The binder covers a patch of helices, strands and loops on an MmcQ/YjbR family DNA-binding protein from Cystobacterineae, where aromatic side chains lie beside several lysines and arginines.

Target sequence: MAARKQIAKPVKRKVRLTVDDVRELALALPATEERPSYGTPGFRVSDKLFARVLDDDSIVIKVDFDHREALLQTQPDVFRVTPHYQDWPMVIVQLTTVTRPLLQSLLKEAWRRCASAKVLKAELPSSPETPAPRTVKKAPARKRSPARKA

Starting minibinder: MEYPDLSGYSKEEQRKIFEEFYEKYKDEISKELKKEFKKYAKENGAKNLREAFRKFIPTTNLPKYFDLFELDLDDIVEIFMHRIGLSEKLQ

Backbone model:
């Protein structure tokens, strides 16, 4: 008697990510520029490419080989590498299966690896990853060792 | 080995030429790079292989060619330490 599904409301089914979601997440990272190359968006910080759109369903993100191997082994439905990318420190991410938090984390990591010391020292005003803003802005609770830049 | 002469070509043409060269000869490049690095490390008394490799790569032609791929020094080090099996600091 579970044959009730009145309707397949698109709103509550899986939420796949789109190129616009990638753009939103990437451009939220400080000093990030979008410059198309061969007709697809590319994202750069400090003049270094850290991610690029391949097509509507996939992007490639810079990542070291050890991390890539772990991603490929644990989440093969999200991550892949083609022969073209085998030798490059990059992994292809499937937007139809990746979660938004995971994508955001990977983009931030790639950005951090490419950002110059000057950019990193600028202390990302848009809460680098922790929202500690509420806690941070109202209470300079991070001033101690963070002020040292731990 | 002899790397292609890219003078006179646009950046896009240079990239394509070197892509074809690298795909055809990447194993030979890696083999020669490993041989040259072993010599470099011995002559310089290297103690940390990754640090020595990072200092060695700029003495080669690789940085100017890999700039065509938008790959910097750290990328080149990562790529070739992986290819030639120099991930010793992880062991």
């Amino acid at each position: 008697m579970a044959a009730r599904k009145q309707i397949a409301k698109p709103v509550k089914r899986k939420v796949r990510l789109t190129v616009d979601d990638v753009r939103e997440l990437a451009l939220a990272l400080p000093a990030t520029e979008e410059r198309p190359s061969y007709g697809t968006p590319g994202f750069r910080v400090s003049d270094k490419l850290f991610a690029r759109v391949l097509d509507d369903d996939s992007i490639v993100i810079k990542v070291d080989f050890d991390h890539r191997e772990a991603l490929l082994q644990t989440q093969p439905d999200v991550f892949r590498v083609t022969p073209h990318y085998q030798d490059w420190p990059m992994v292809i991410v499937q937007l139809t299966t990746v979660t938004r938090p995971l994508l955001q984390s990977l983009l931030k990591e790639a950005w951090r690896r490419c950002a110059s010391a000057k950019v990193l020292k600028a202390e990302l005003p848009s809460s680098p990853e922790t929202p500690a803003p509420r806690t941070v802005k109202k209470a300079p609770a991070r001033k101690r060792s963070p002020a040292r830049k731990a | 080995m002899e790397y292609p002469d890219l003078s006179g070509y646009s950046k896009e043409e240079q990239r394509k030429i070197f892509e074809e060269f690298y795909e055809k000869y990447k194993d030979e490049i890696s083999k020669e790079l490993k041989k040259e690095f072993k010599k470099y490390a011995k002559e310089n008394g290297a103690k940390n292989l990754r640090e020595a490799f990072r200092k060695f790569i700029p003495t080669t032609n690789l940085p100017k060619y890999f700039d065509l791929f938008e790959l910097d020094l750290d990328d080149i080090v990562e790529i070739f330490m992986h290819r030639i099996g120099l991930s010793e600091k992880l062991q």

All structures and outcomes here are computed, and none comes from an experiment. Target residues are always labelled as such; the rest belong to the binder. Initially, Y22, F66, F69, L71 and I79 gather around target W88, while E70, D72 and D75 pair with target R44, K48 and K62, respectively. Each candidate is made from and compared with the current lead, beginning with this design.

Problem: What does R15M/I79V do?

Solution: Predicted affinity is about unchanged, and the starting design stays. M15 rests against target Y38, which arginine only grazed. V79 keeps isoleucine's contacts with target W88 and P89 and adds target F65, without evident benefit.

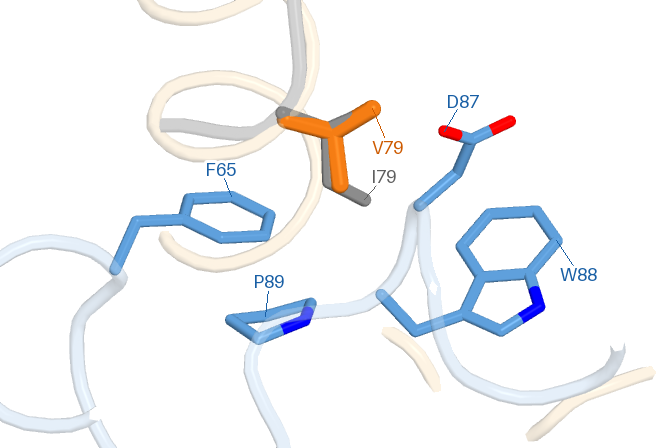
I79V near target F65, W88 and P89, with the old side chain gray, the new one orange and target residues blue. These views use one predicted model apiece and draw its polar contacts as dashes; the text follows the consensus of the predictions, so the two can differ.

Problem: How does I79S fare?

Solution: It is predicted to bind far better and becomes the current lead. Serine gives up target P89 but still touches target W88, and it hydrogen-bonds to the backbone of target D87. Neither isoleucine nor valine has a hydroxyl to offer, which may explain the gain. Hydrogen bonds also appear between Y22 and target D87, and between the L68 backbone and target Y38.

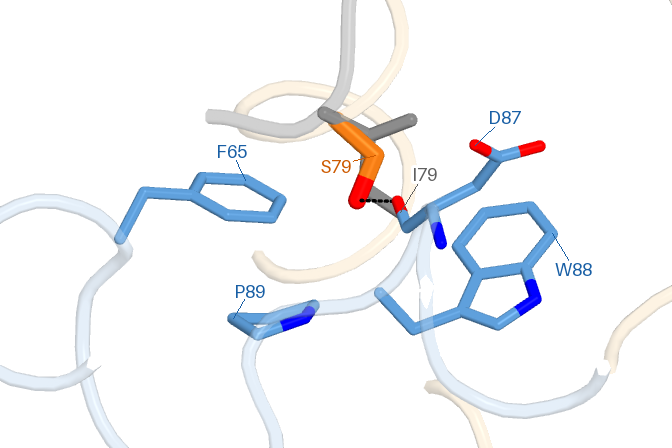
I79S beside target D87, W88 and P89.

Problem: What follows from K11S/F69D?

Solution: The calculation has no clear preference, so the lead stands. S11 loses a faint touch on target Y38. Position 69 trades packing against target H84 and W88 for salt bridges to target R35 and R44 and a hydrogen bond to target S37. The polar gains may offset the lost packing.

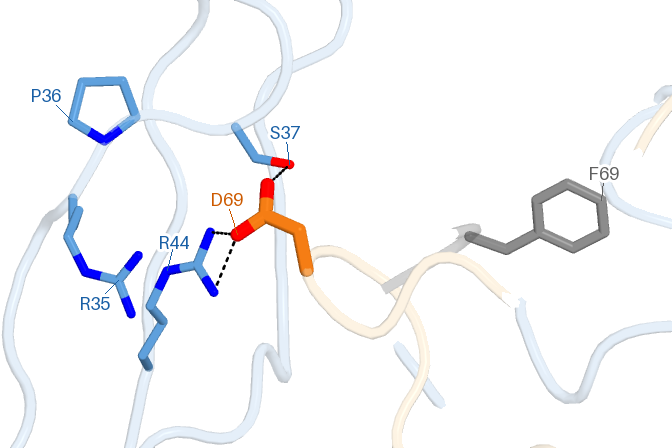
F69D with target R35, S37 and R44, the old binder laid onto the new pose.

Problem: Does L68W make a difference?

Solution: Predicted affinity falls. Both residues hydrogen-bond to target Y38 through their backbone, so the contacts leave the decline unexplained.

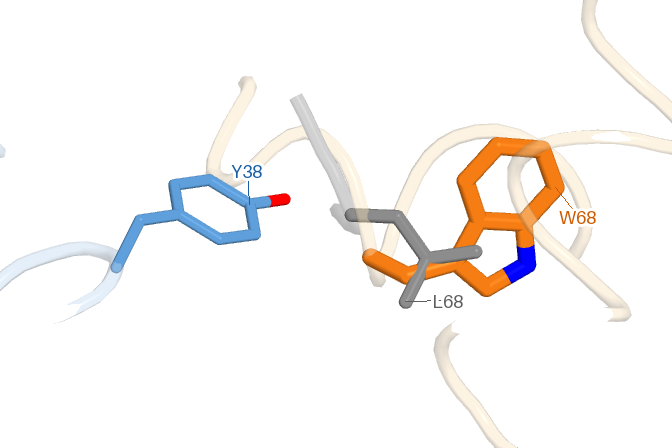
L68W next to target Y38.

Problem: What happens with E19R/D75H/S79R?

Solution: This candidate is expected to be a far weaker binder and cannot be placed reliably. In the lead, E19 hydrogen-bonds to target H84, D75 pairs with target K62 and R113, and S79 sits against target W88. Lost charge pairing and crowding at 79 are plausible causes, though not separable.

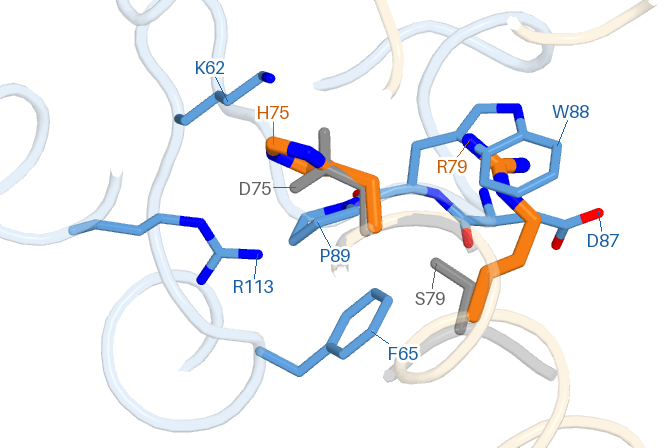
D75H/S79R laid onto the earlier pose, with target K62, D87, W88 and R113.

Problem: How does F66V/D72L/E78K compare?

Solution: It is strongly disfavored by the calculation, with no dependable binding arrangement. The mutations remove a ring that touches target W88 and acids that pair with target K62 and R113. A lysine near that arginine might add repulsion.

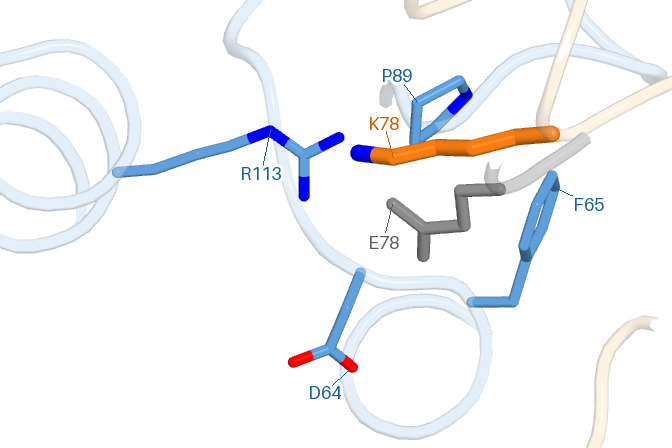
E78K laid onto the earlier pose, near target F65, P89 and R113.

Problem: What is the effect of L68R/D74Y?

Solution: The pair is predicted to bind worse. R68 loses the backbone hydrogen bond to target Y38, and position 74 exchanges a salt bridge with target K48 for packing against target R113. Hydrogen bonds from E19 and Y22 also disappear, so the cost may be spread across the interface.

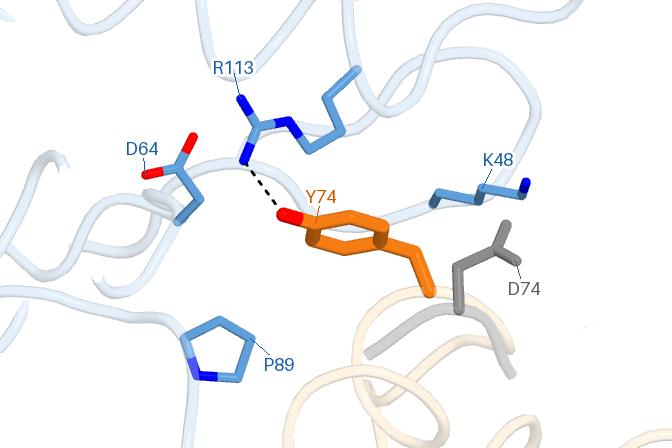
D74Y with target K48 and R113.

Problem: What comes of D72S/E78S?

Solution: Predicted affinity falls sharply. In the lead, the acids form salt bridges with target K62 and R113, whereas the short, neutral serines hardly reach the surface. Giving up both charges at once beside a basic patch is a likely cause.

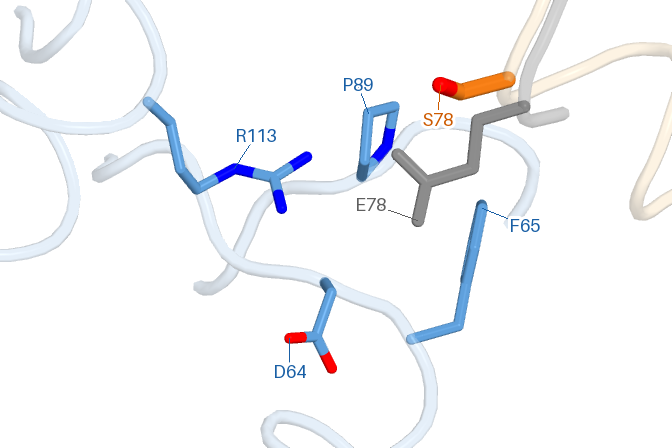
E78S near target F65, P89 and R113.

Problem: Where does K11H/Y22L/L71I land?

Solution: It is expected to be a weaker binder. H11 makes no lasting contact, L22 loses tyrosine's hold on target D87 and W88, and I71 keeps target W88 but loses target M90. Thinner packing around the tryptophan may be responsible.

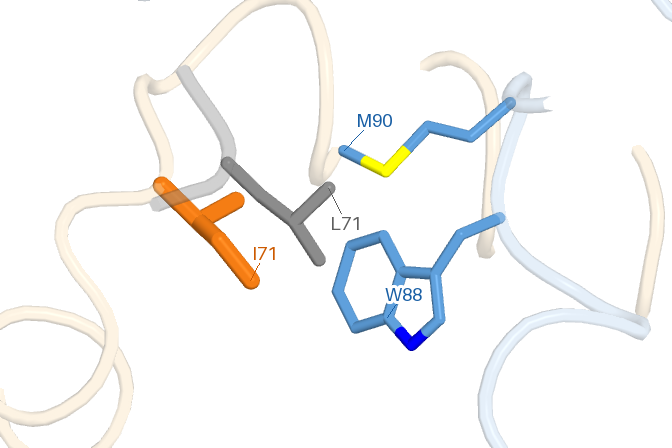
L71I beside target W88 and M90.

Problem: How does D72E/S79D turn out?

Solution: It is predicted to bind much worse, and its placement on the target is uncertain. Glutamate keeps the charge at 72, but its extra length may upset the pairing with target K62. Aspartate at 79 cannot donate serine's hydrogen bond to the backbone of target D87, and it may be repelled by that residue's acid.

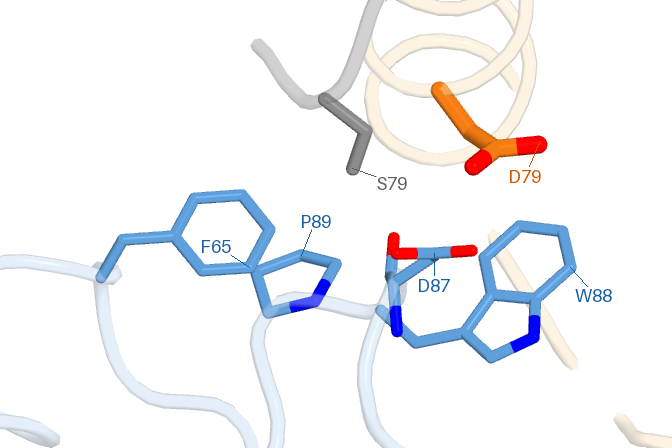
S79D near target F65, D87, W88 and P89.

Problem: What does E51K/H82R change?

Solution: Predicted affinity rises greatly, and both mutations join the current lead. Position 51 stays clear of the interface before and after. R82 lies against target F65, which histidine did not engage in the previous lead, despite the nearby positive charge of target R68. Arginine's long, flat-ended side chain suits aromatic rings and may contribute, but neither mutation is tested alone.

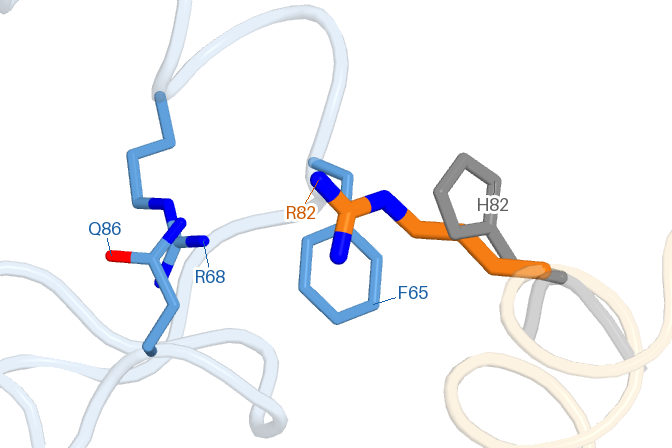
H82R with target F65, R68 and Q86.

Problem: What results from E12W/R15F/E78V?

Solution: This candidate is expected to be a stronger binder and takes over as the current lead. W12 and F15 touch target Y38, as their predecessors did, and F15 also reaches target H84. V78 gives up the salt bridge to target R113 and the packing against target D64 and F65, keeping only glancing contacts. Ring-to-ring packing may help, as may removing an acid from beside target D64. The individual shares are unknown, but the salt bridge from 78 appears dispensable in this setting.

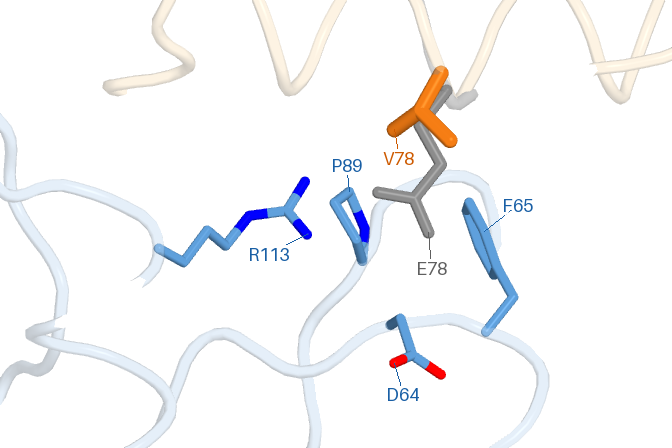
E78V near target D64, F65, P89 and R113.

Problem: How does L71W/D72E perform?

Solution: The calculation heavily disfavors it. W71 leaves target W88 for target L49, V60, Y85 and M90, while E72 swaps the salt bridge with target K62 for a hydrogen bond to the backbone of target L49. The binder shifts on the surface, and S79 no longer touches target F65. The larger side chains may be pushing it out of its earlier fit.

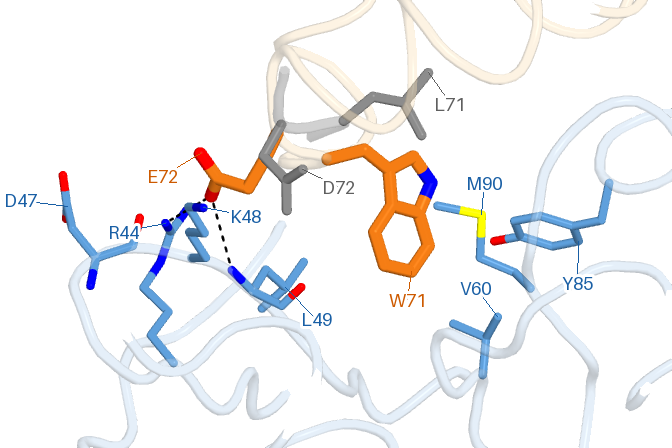
L71W/D72E with target K48, L49, V60, Y85 and M90.

Problem: What does E19Q do?

Solution: Predicted affinity holds about level, and the lead keeps its glutamate. Acid and amide both hydrogen-bond to target H84, which suggests that this contact does not need a negative charge.

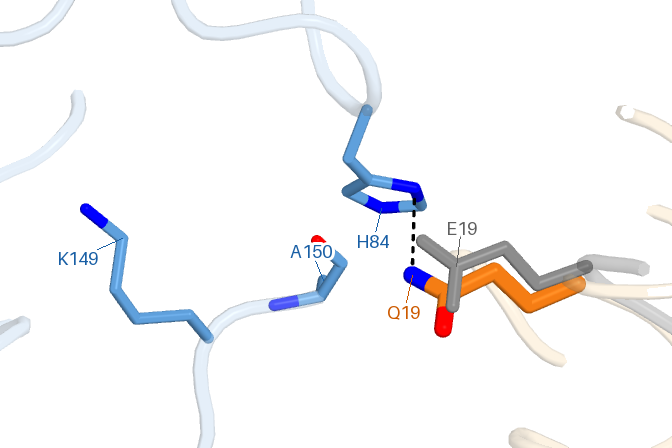
E19Q beside target H84.

Problem: What is the outcome of L68I/S79V/R82G?

Solution: A far weaker binder is expected. I68 retains the backbone hydrogen bond to target Y38. V79 still rests against target F65 and W88 but cannot hydrogen-bond to the backbone of target D87 as serine does, and G82 has no side chain to lay on target F65. The losses at 79 and 82 are the likelier causes, though neither is isolated.

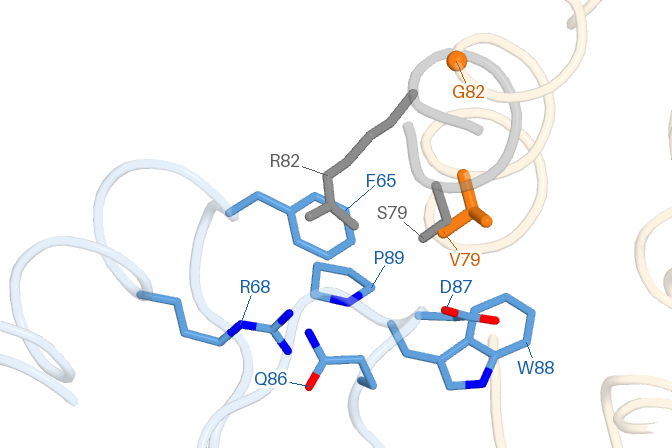
S79V/R82G near target F65, R68, D87 and W88.

Problem: How does L68V compare?

Solution: It is predicted to bind about equally well and is not carried forward. The backbone hydrogen bond to target Y38 persists, and V78 settles against target P89. A smaller aliphatic side chain seems acceptable here, unlike the bulky tryptophan tried earlier.

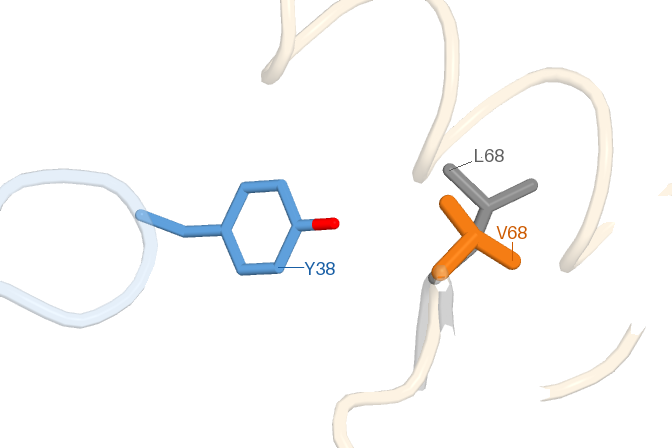
L68V next to target Y38.

The best design overall carries E12W/R15F/E51K/E78V/I79S/H82R. It is predicted to bind far better than the starting design, and its interface is modelled with confidence.

Final minibinder: MEYPDLSGYSKWEQFKIFEEFYEKYKDEISKELKKEFKKYAKENGAKNLRKAFRKFIPTTNLPKYFDLFELDLDDIVVSFMRRIGLSEKLQ

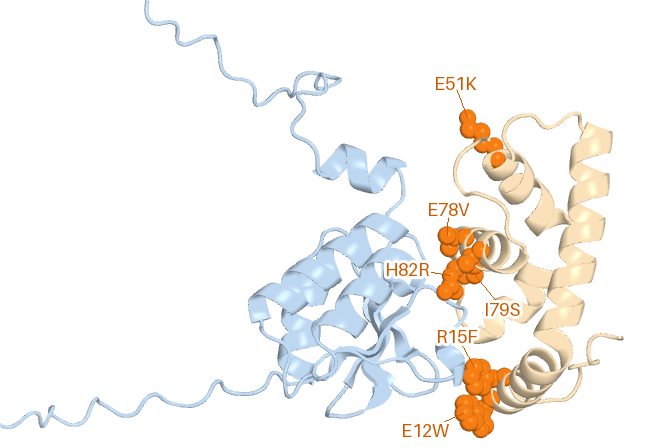
The whole final complex, with the target pale blue, the binder pale orange and the side chains that differ from the start as orange spheres.

The predictions favor a binder that surrounds target W88 with aromatic and aliphatic side chains, here Y22, F66, F69, L71 and F80, although 69 also accepts an aspartate that pairs with nearby target arginines. The clearest single preference is serine at 79, small and able to hydrogen-bond to the backbone of target D87, a residue that Y22, K26 and R83 also hold. Acids at 70, 72, 74 and 75 complement target R44, K48, K62 and R113, and either an acid or an amide at 19 suits target H84. Aromatics at 12 and 15 against target Y38 and an arginine at 82 against target F65 are also favored, though only tested alongside other mutations.

The calculation disfavors tryptophan at 68 and prefers serine to isoleucine at 79 by a wide margin. Evidence from combined mutations also argues against valine or a charged residue at 79, replacing the aspartates at 72, 74 or 75, removing the rings at 22 or 66, and reshaping L71.